Designing a minibinder against an HTH domain-containing protein

Target, an HTH domain-containing protein from Eubacteriales (possibly a single domain of it): MTKETISRYLENGCKGHKNVVSSRELERALGISGNELRRHINRLRRGTVPIAADQRGYYYAETAAEVYATIRSLEKMRSGLDAAISGLERALEKFGE

Starting binder, 94 residues: SLLAAVNEIVEGLSASMFNQIAQAEARYKAKGGEGDPLAYVREVFDIMNNGLRAIREALDAIEAKHGDDEEVASLVNWYYEILEDLEEHVREAQ

Predicted starting complex, target first:
Amino acid sequence: MTKETISRYLENGCKGHKNVVSSRELERALGISGNELRRHINRLRRGTVPIAADQRGYYYAETAAEVYATIRSLEKMRSGLDAAISGLERALEKFGE
Amino acid sequence: SLLAAVNEIVEGLSASMFNQIAQAEARYKAKGGEGDPLAYVREVFDIMNNGLRAIREALDAIEAKHGDDEEVASLVNWYYEILEDLEEHVREAQ
Repeated sequence: MTKETISRYLENGCKGHKNVVSSRELERALGISGNELRRHINRLRRGTVPIAADQRGYYYAETAAEVYATIRSLEKMRSGLDAAISGLERALEKFGE
Repeated sequence: SLLAAVNEIVEGLSASMFNQIAQAEARYKAKGGEGDPLAYVREVFDIMNNGLRAIREALDAIEAKHGDDEEVASLVNWYYEILEDLEEHVREAQ
């Protein structure tokens, strides 16, 4: 319901990386908190809506490159944690043999 | 600048967390297979959870003090997105 409104707002006015909208503007336009906004964005992405993001805000992706840029921006800290988790899995394998 | 200060705070907390993980790994590896792998695993997840919580607390404080600055608010929201992804990832791995 609110997530569908967000999707329409972005698709109708914020297509492509040059038409970014800030989180604060979305919060004001939709009357929701930052926490609510991020929760709805997550649900939309899980539903395959191509919402891109960076430090400026959100936009509706027009290209695969824009989707991949968002994914790549999220990966830096995540890959550090993944490496640490892999090390833990190896330690548990030694424990189990 | 205020944006630079925000970046420095988050990056410093992230670096501290990863340094603690690296130190825990070094101590475990120094035991040459004689260490307790379950204790090592618990320690690293504690470090991860504490580090992510420290970052969240810093973001909450920055937003409370400077959230009227739209550029600060945008950067903080971007860090919240990153943090929420990391928190979910750590939770799933536990």

The target site has a hydrophobic stretch running from L74 and M77 to F95, and a polar region that includes R24, R38, R45 and Y58. Binder helices 1 and 2 cover much of the former, while helix 3 spans both. Structures and outcomes alike come from a model's predictions and scoring, not from measurement.

Each round mutates the baseline, the best design so far. Residues belong to the binder unless marked as the target's.

1. E88 in helix 3 forms a salt bridge with target R46. What does E88Y do? Prediction: The rank is essentially unchanged, and the baseline stays. Tyrosine only grazes target R46, while M48 gains contact with target A84, so this bridge seems dispensable.

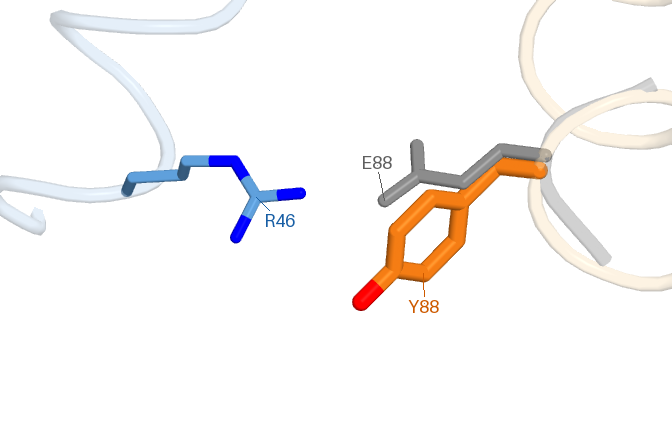
E88Y beside target R46, with the old side chain gray, the new one orange and target residues blue. Dashes in these pictures mark polar contacts in a single prediction; the text goes by what most predictions agree on, which may be fewer bonds.

2. Y40 lies against target L88 and A91, E84 pairs with target R38, and H89 touches target R78 and hydrogen-bonds to target D82. How does Y40V/E84Q/H89N fare? Prediction: It ranks worse and is dropped. No reliable pose emerges. Reduced hydrophobic cover and a lost charge pair are plausible causes, but cannot be separated.

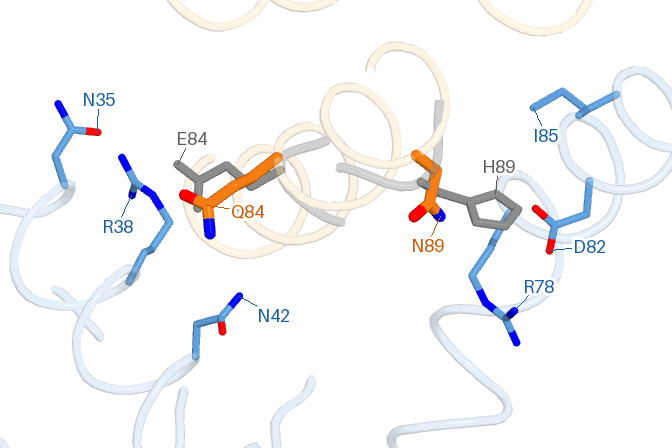
H89N and E84Q with target N35, R38, N42, R78, D82 and I85.

3. N77 in helix 3 touches target S23 and hydrogen-bonds to target R38 and Y58. What follows from N77S? Prediction: The variant is inferior by the score, so N77 stays. Its placement is uncertain, but serine may be too short to reach both hydrogen-bond partners.

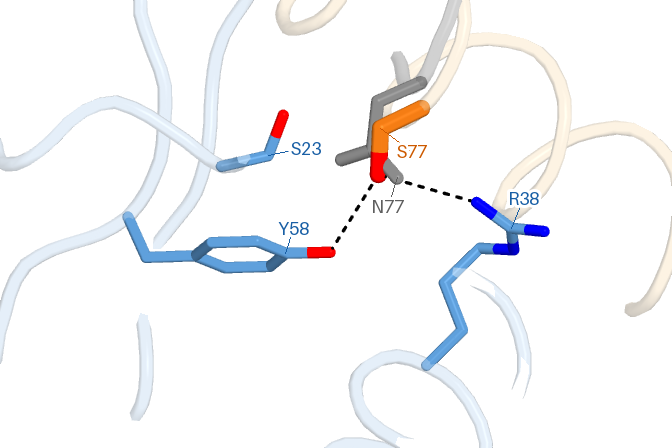
N77S with target S23, R38 and Y58.

4. F18 rests on target G80 and L81, while E81 and E84 form salt bridges with target R45 and R38, respectively. What about F18Y/E81R/E84R? Prediction: It ranks far worse and is discarded. The model finds no dependable pose. Arginines facing arginines probably repel, although the added hydroxyl at 18 could also matter.

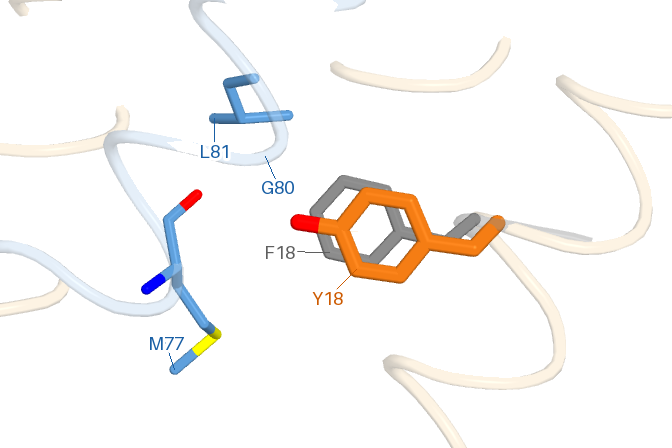
F18Y, overlaid on the earlier design's pose, with target M77, G80 and L81.

5. S14 in helix 1 touches target M77. How does S14E compare? Prediction: It ranks better and becomes the baseline. Glutamate keeps that contact, and M17 now meets target L81. Helix 1 may sit more snugly, though no new salt bridge appears to explain the gain.

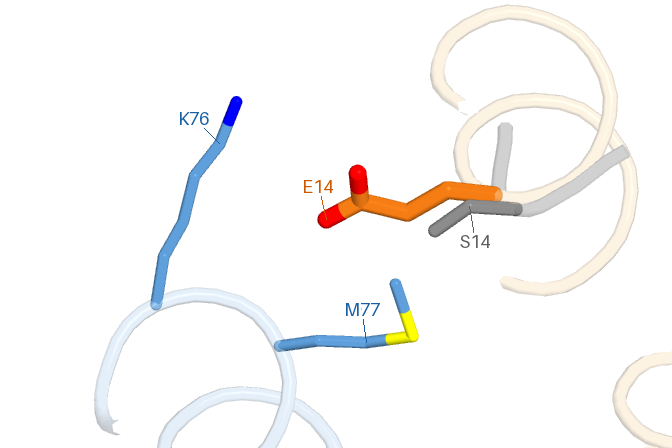
S14E with target K76 and M77.

6. L38 contacts target F95, E63 forms a salt bridge with target R24, and A73 lies against the same arginine. Where does L38P/E63D/A73L land? Prediction: This combination is inferior by the score and is set aside. P38 and L73 keep their partners, but the shorter D63 loses its bridge, as does E70 with target R28. Lost charge pairing may be responsible, and proline could also disturb helix 2.

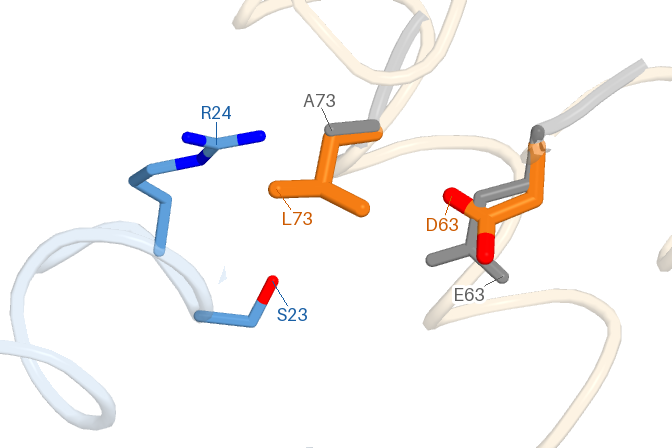
A73L and E63D with target S23 and R24.

7. L86 in helix 3 sits against target M77, R78 and L81. What happens with L86G? Prediction: It ranks far better and is carried forward. Glycine itself makes little contact, but F45 reaches target I85, L52 meets target M77, and D85 settles against target R78. The bulky leucine may have kept its neighbors from seating closely.

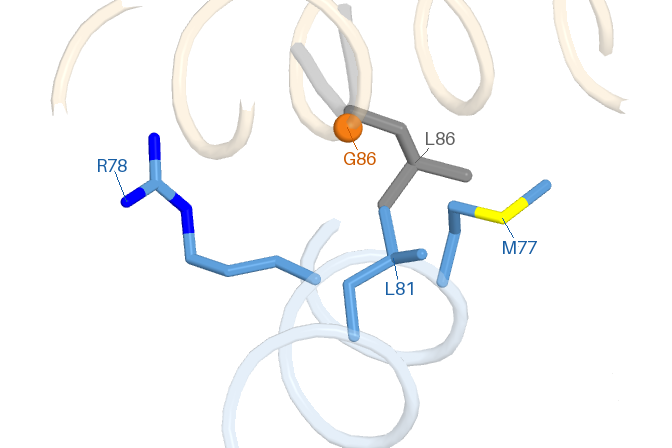
L86G with target M77, R78 and L81.

8. H89 now hydrogen-bonds to target R78 and D82 and touches target L81. What is the effect of H89V? Prediction: The two designs rank about level, so H89 remains. Valine retains only target R78, and target M77 gains I82 while losing F18. The histidine's hydrogen bonds appear unnecessary.

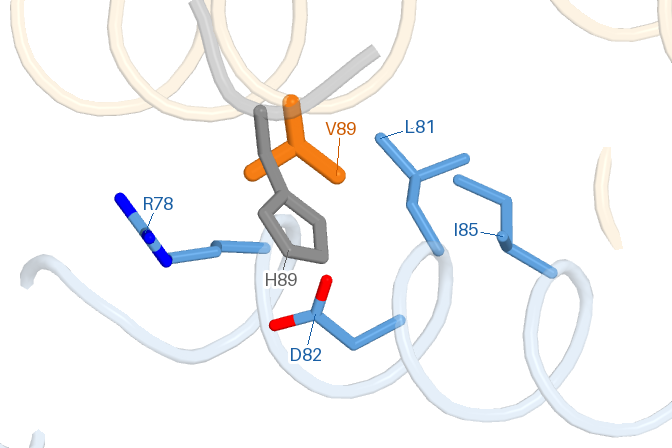
H89V with target R78, L81, D82 and I85.

9. V44 in helix 2 leans on target L88. How does V44I rank? Prediction: About the same, leaving the baseline in place. Isoleucine meets the same leucine, while H89 slips off target L81. The extra methyl group seems to fit without adding anything.

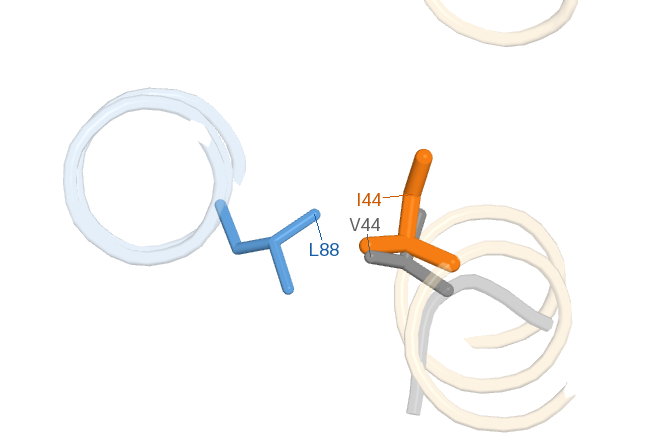
V44I with target L88.

10. L38 touches target F95, G86 skims target M77 and L81, and H89 bonds to target R78 and D82. What comes of L38E/G86A/H89V? Prediction: It roughly ties and is not adopted. E38 only brushes target L92, V89 rests on target R78, and A86, I55 and I82 meet target M77 as L52 leaves it. Packing gains may offset the losses.

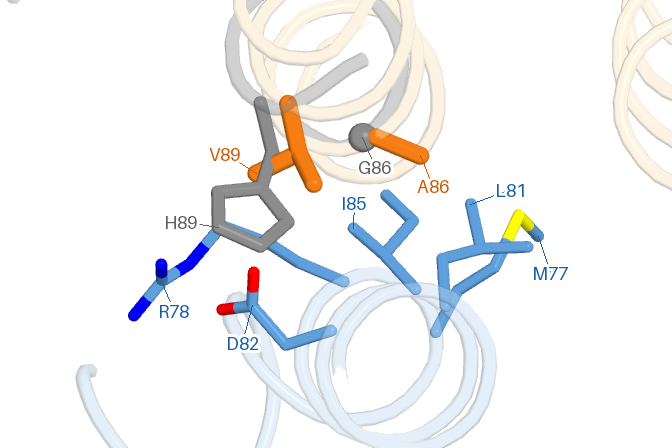
H89V and G86A with target M77, R78, L81, D82 and I85.

11. F18 covers target M77, G80 and L81, while E70 and E81 pair with target R28 and R45, respectively. How does F18K/E70R/E81D do? Prediction: It ranks worse, and the baseline holds. K18 has no stable partner and both salt bridges vanish, though R70 touches target S22 and D81 still hydrogen-bonds to target Y58. Lost hydrophobic packing, charge reversal and a shorter acid could each contribute.

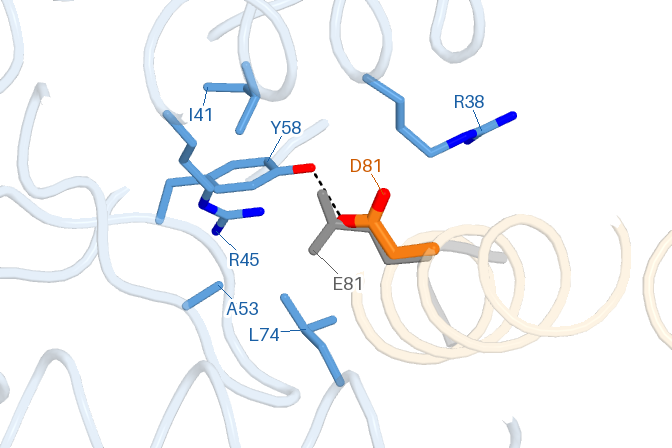
E81D with target R38, I41, R45, A53, Y58 and L74.

12. G86 makes only glancing contact with target M77 and L81. What does G86A do alone? Prediction: The rank hardly moves, and glycine stays. A86, I55 and I82 replace F18 and L52 against target M77. This position apparently accommodates a methyl group more easily than a leucine side chain.

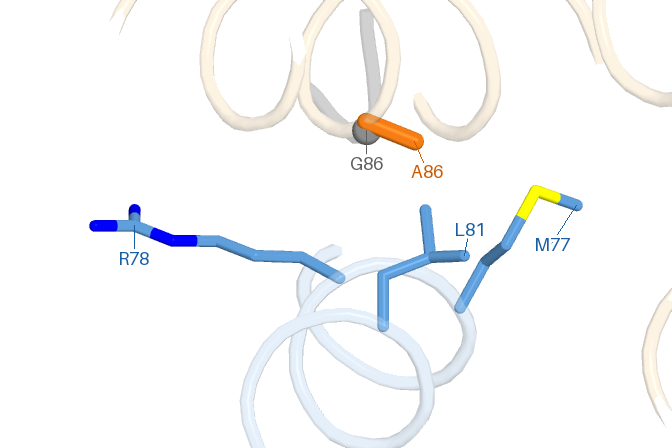
G86A with target M77, R78 and L81.

13. F18 lies over target M77, G80 and L81, Y28 touches target A91, and A73 meets target R24. What results from F18S/Y28D/A73G? Prediction: By the score it is inferior, and it is not kept. S18 and D28 make no lasting contact, G73 makes very little, and E70 sits near the like-charged target E25. Removing two aromatic rings from the hydrophobic stretch is a likely cost, though no mutation is isolated.

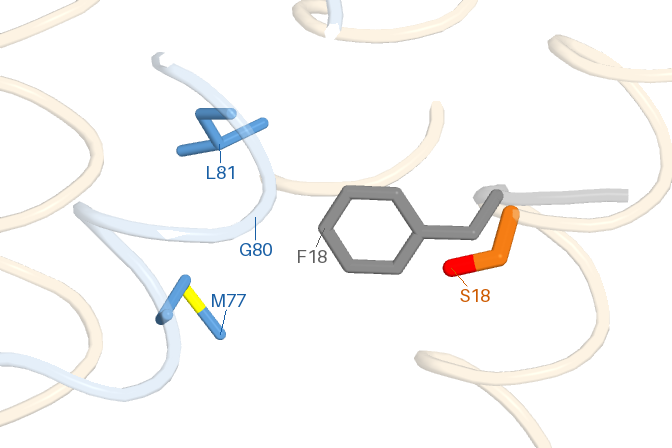
F18S with target M77, G80 and L81.

14. M17 and V90 both contact target L81, and I55 grazes target M77. Where does M17I/I55Y/V90A place? Prediction: It ranks worse and is left behind. Y55 reaches target M77 and E14 bridges to target K76, but I17 and A90 largely let go of target L81, and F45 leaves target I85. Thinner hydrophobic packing, or crowding by tyrosine, may outweigh the new contacts.

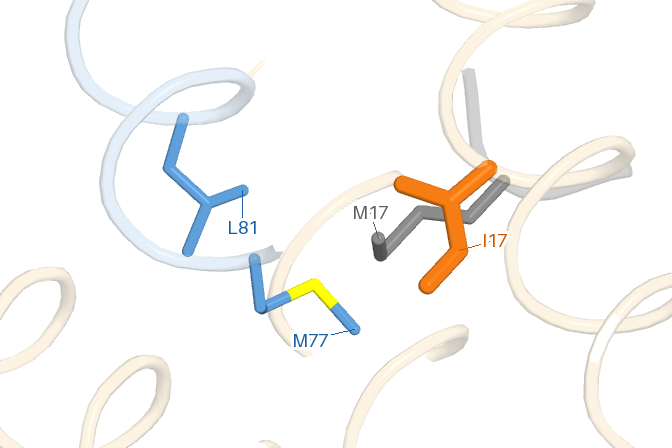
M17I with target M77 and L81.

15. G12 has no regular target partner, D85 forms a salt bridge with target R78, and H89 bonds to target R78 and D82. What about G12D/D85N/H89V? Prediction: There is no clear difference, so the baseline stands. D12 stays off the interface, N85 loses the bridge, and V89 lies against target R78 and L81. A charge at 85 looks optional.

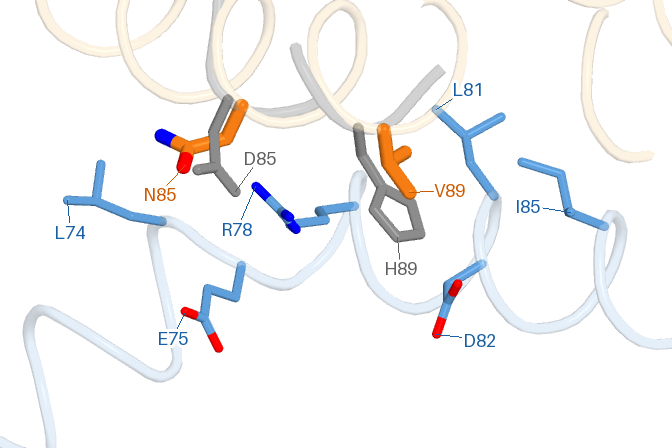
H89V and D85N with target L74, E75, R78, L81, D82 and I85.

16. W78 nestles among target A53, D54, Q55, S73 and L74, while D85 and H89 both engage target R78. How does W78F/D85S/H89A compare? Prediction: It is superior by the score and becomes the baseline. F78 keeps the same partners, and S85 and A89 touch target R78. L75 gains a backbone hydrogen bond with target Q55, I82 meets target M77, and E88 bridges to target R78, although F45 and L52 lose some packing. Smaller side chains may let helix 3 settle closer, but no single mutation can be credited.

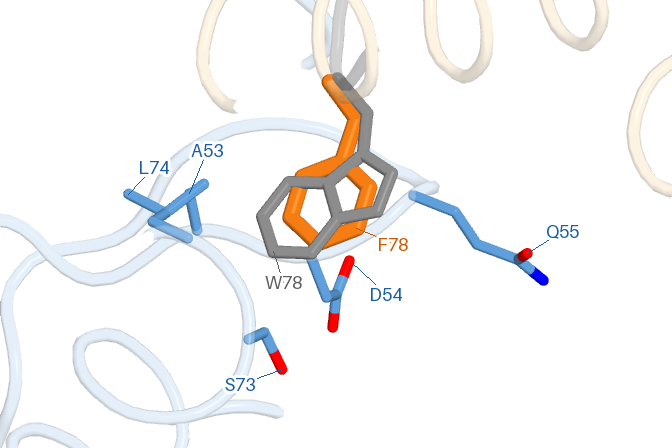
W78F with target A53, D54, Q55, S73 and L74.

17. V41 contacts target L88 and L92, E70 engages target S22, R24 and R28, and Y80 lies along target R38. What does V41N/E70D/Y80F bring? Prediction: It is about even with the baseline, which is retained. N41 keeps target L88, D70 keeps only the bridge to target R28, and F80 still meets target R38. These contacts may suffice, perhaps helped by F45 regaining target I85 and S85 bonding to target E75.

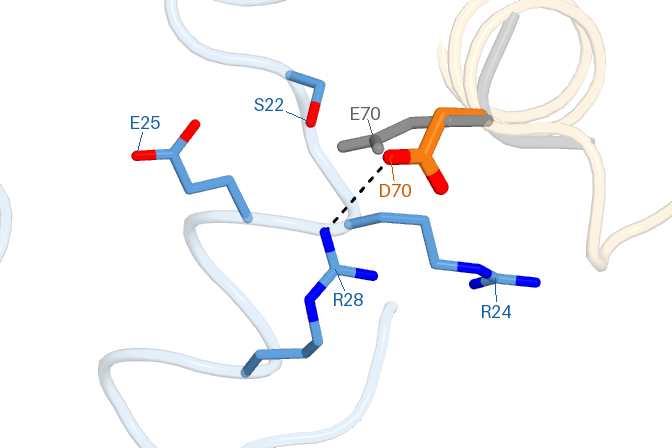
E70D with target S22, R24, E25 and R28.

The best design comes from round 16, carries S14E/W78F/D85S/L86G/H89A and ranks far better than the start: SLLAAVNEIVEGLEASMFNQIAQAEARYKAKGGEGDPLAYVREVFDIMNNGLRAIREALDAIEAKHGDDEEVASLVNFYYEILESGEEAVREAQ

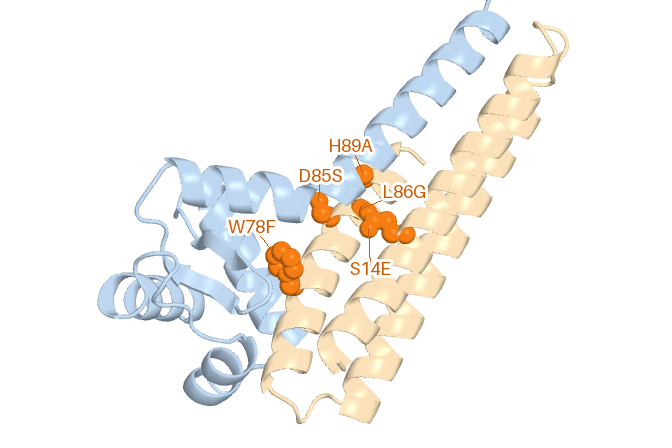
The final complex, with the target pale blue, the binder pale orange and side chains that differ from the start as orange spheres.

For this target, the predictions favor broad hydrophobic cover: M17, F18, M48 and V90 around target L81, with Y28 and the face of helix 2 along target L88 to F95. In the polar region they favor asparagine at 77, hydrogen-bonded to target R38 and Y58, and acids at 63, 70, 81 and 84 facing target arginines. Apart from N77, support for these choices comes from contacts and combined mutations.

The predictions also favor glutamate at 14 and, most clearly, glycine or alanine at 86. Phenylalanine at 78 does well together with small residues at 85 and 89, whereas the original polar bonds at 85, 88 and 89 appear optional. They argue against leucine at 86, serine at 77, positive charges opposite the target's arginines, and stripping hydrophobic side chains from around target L81.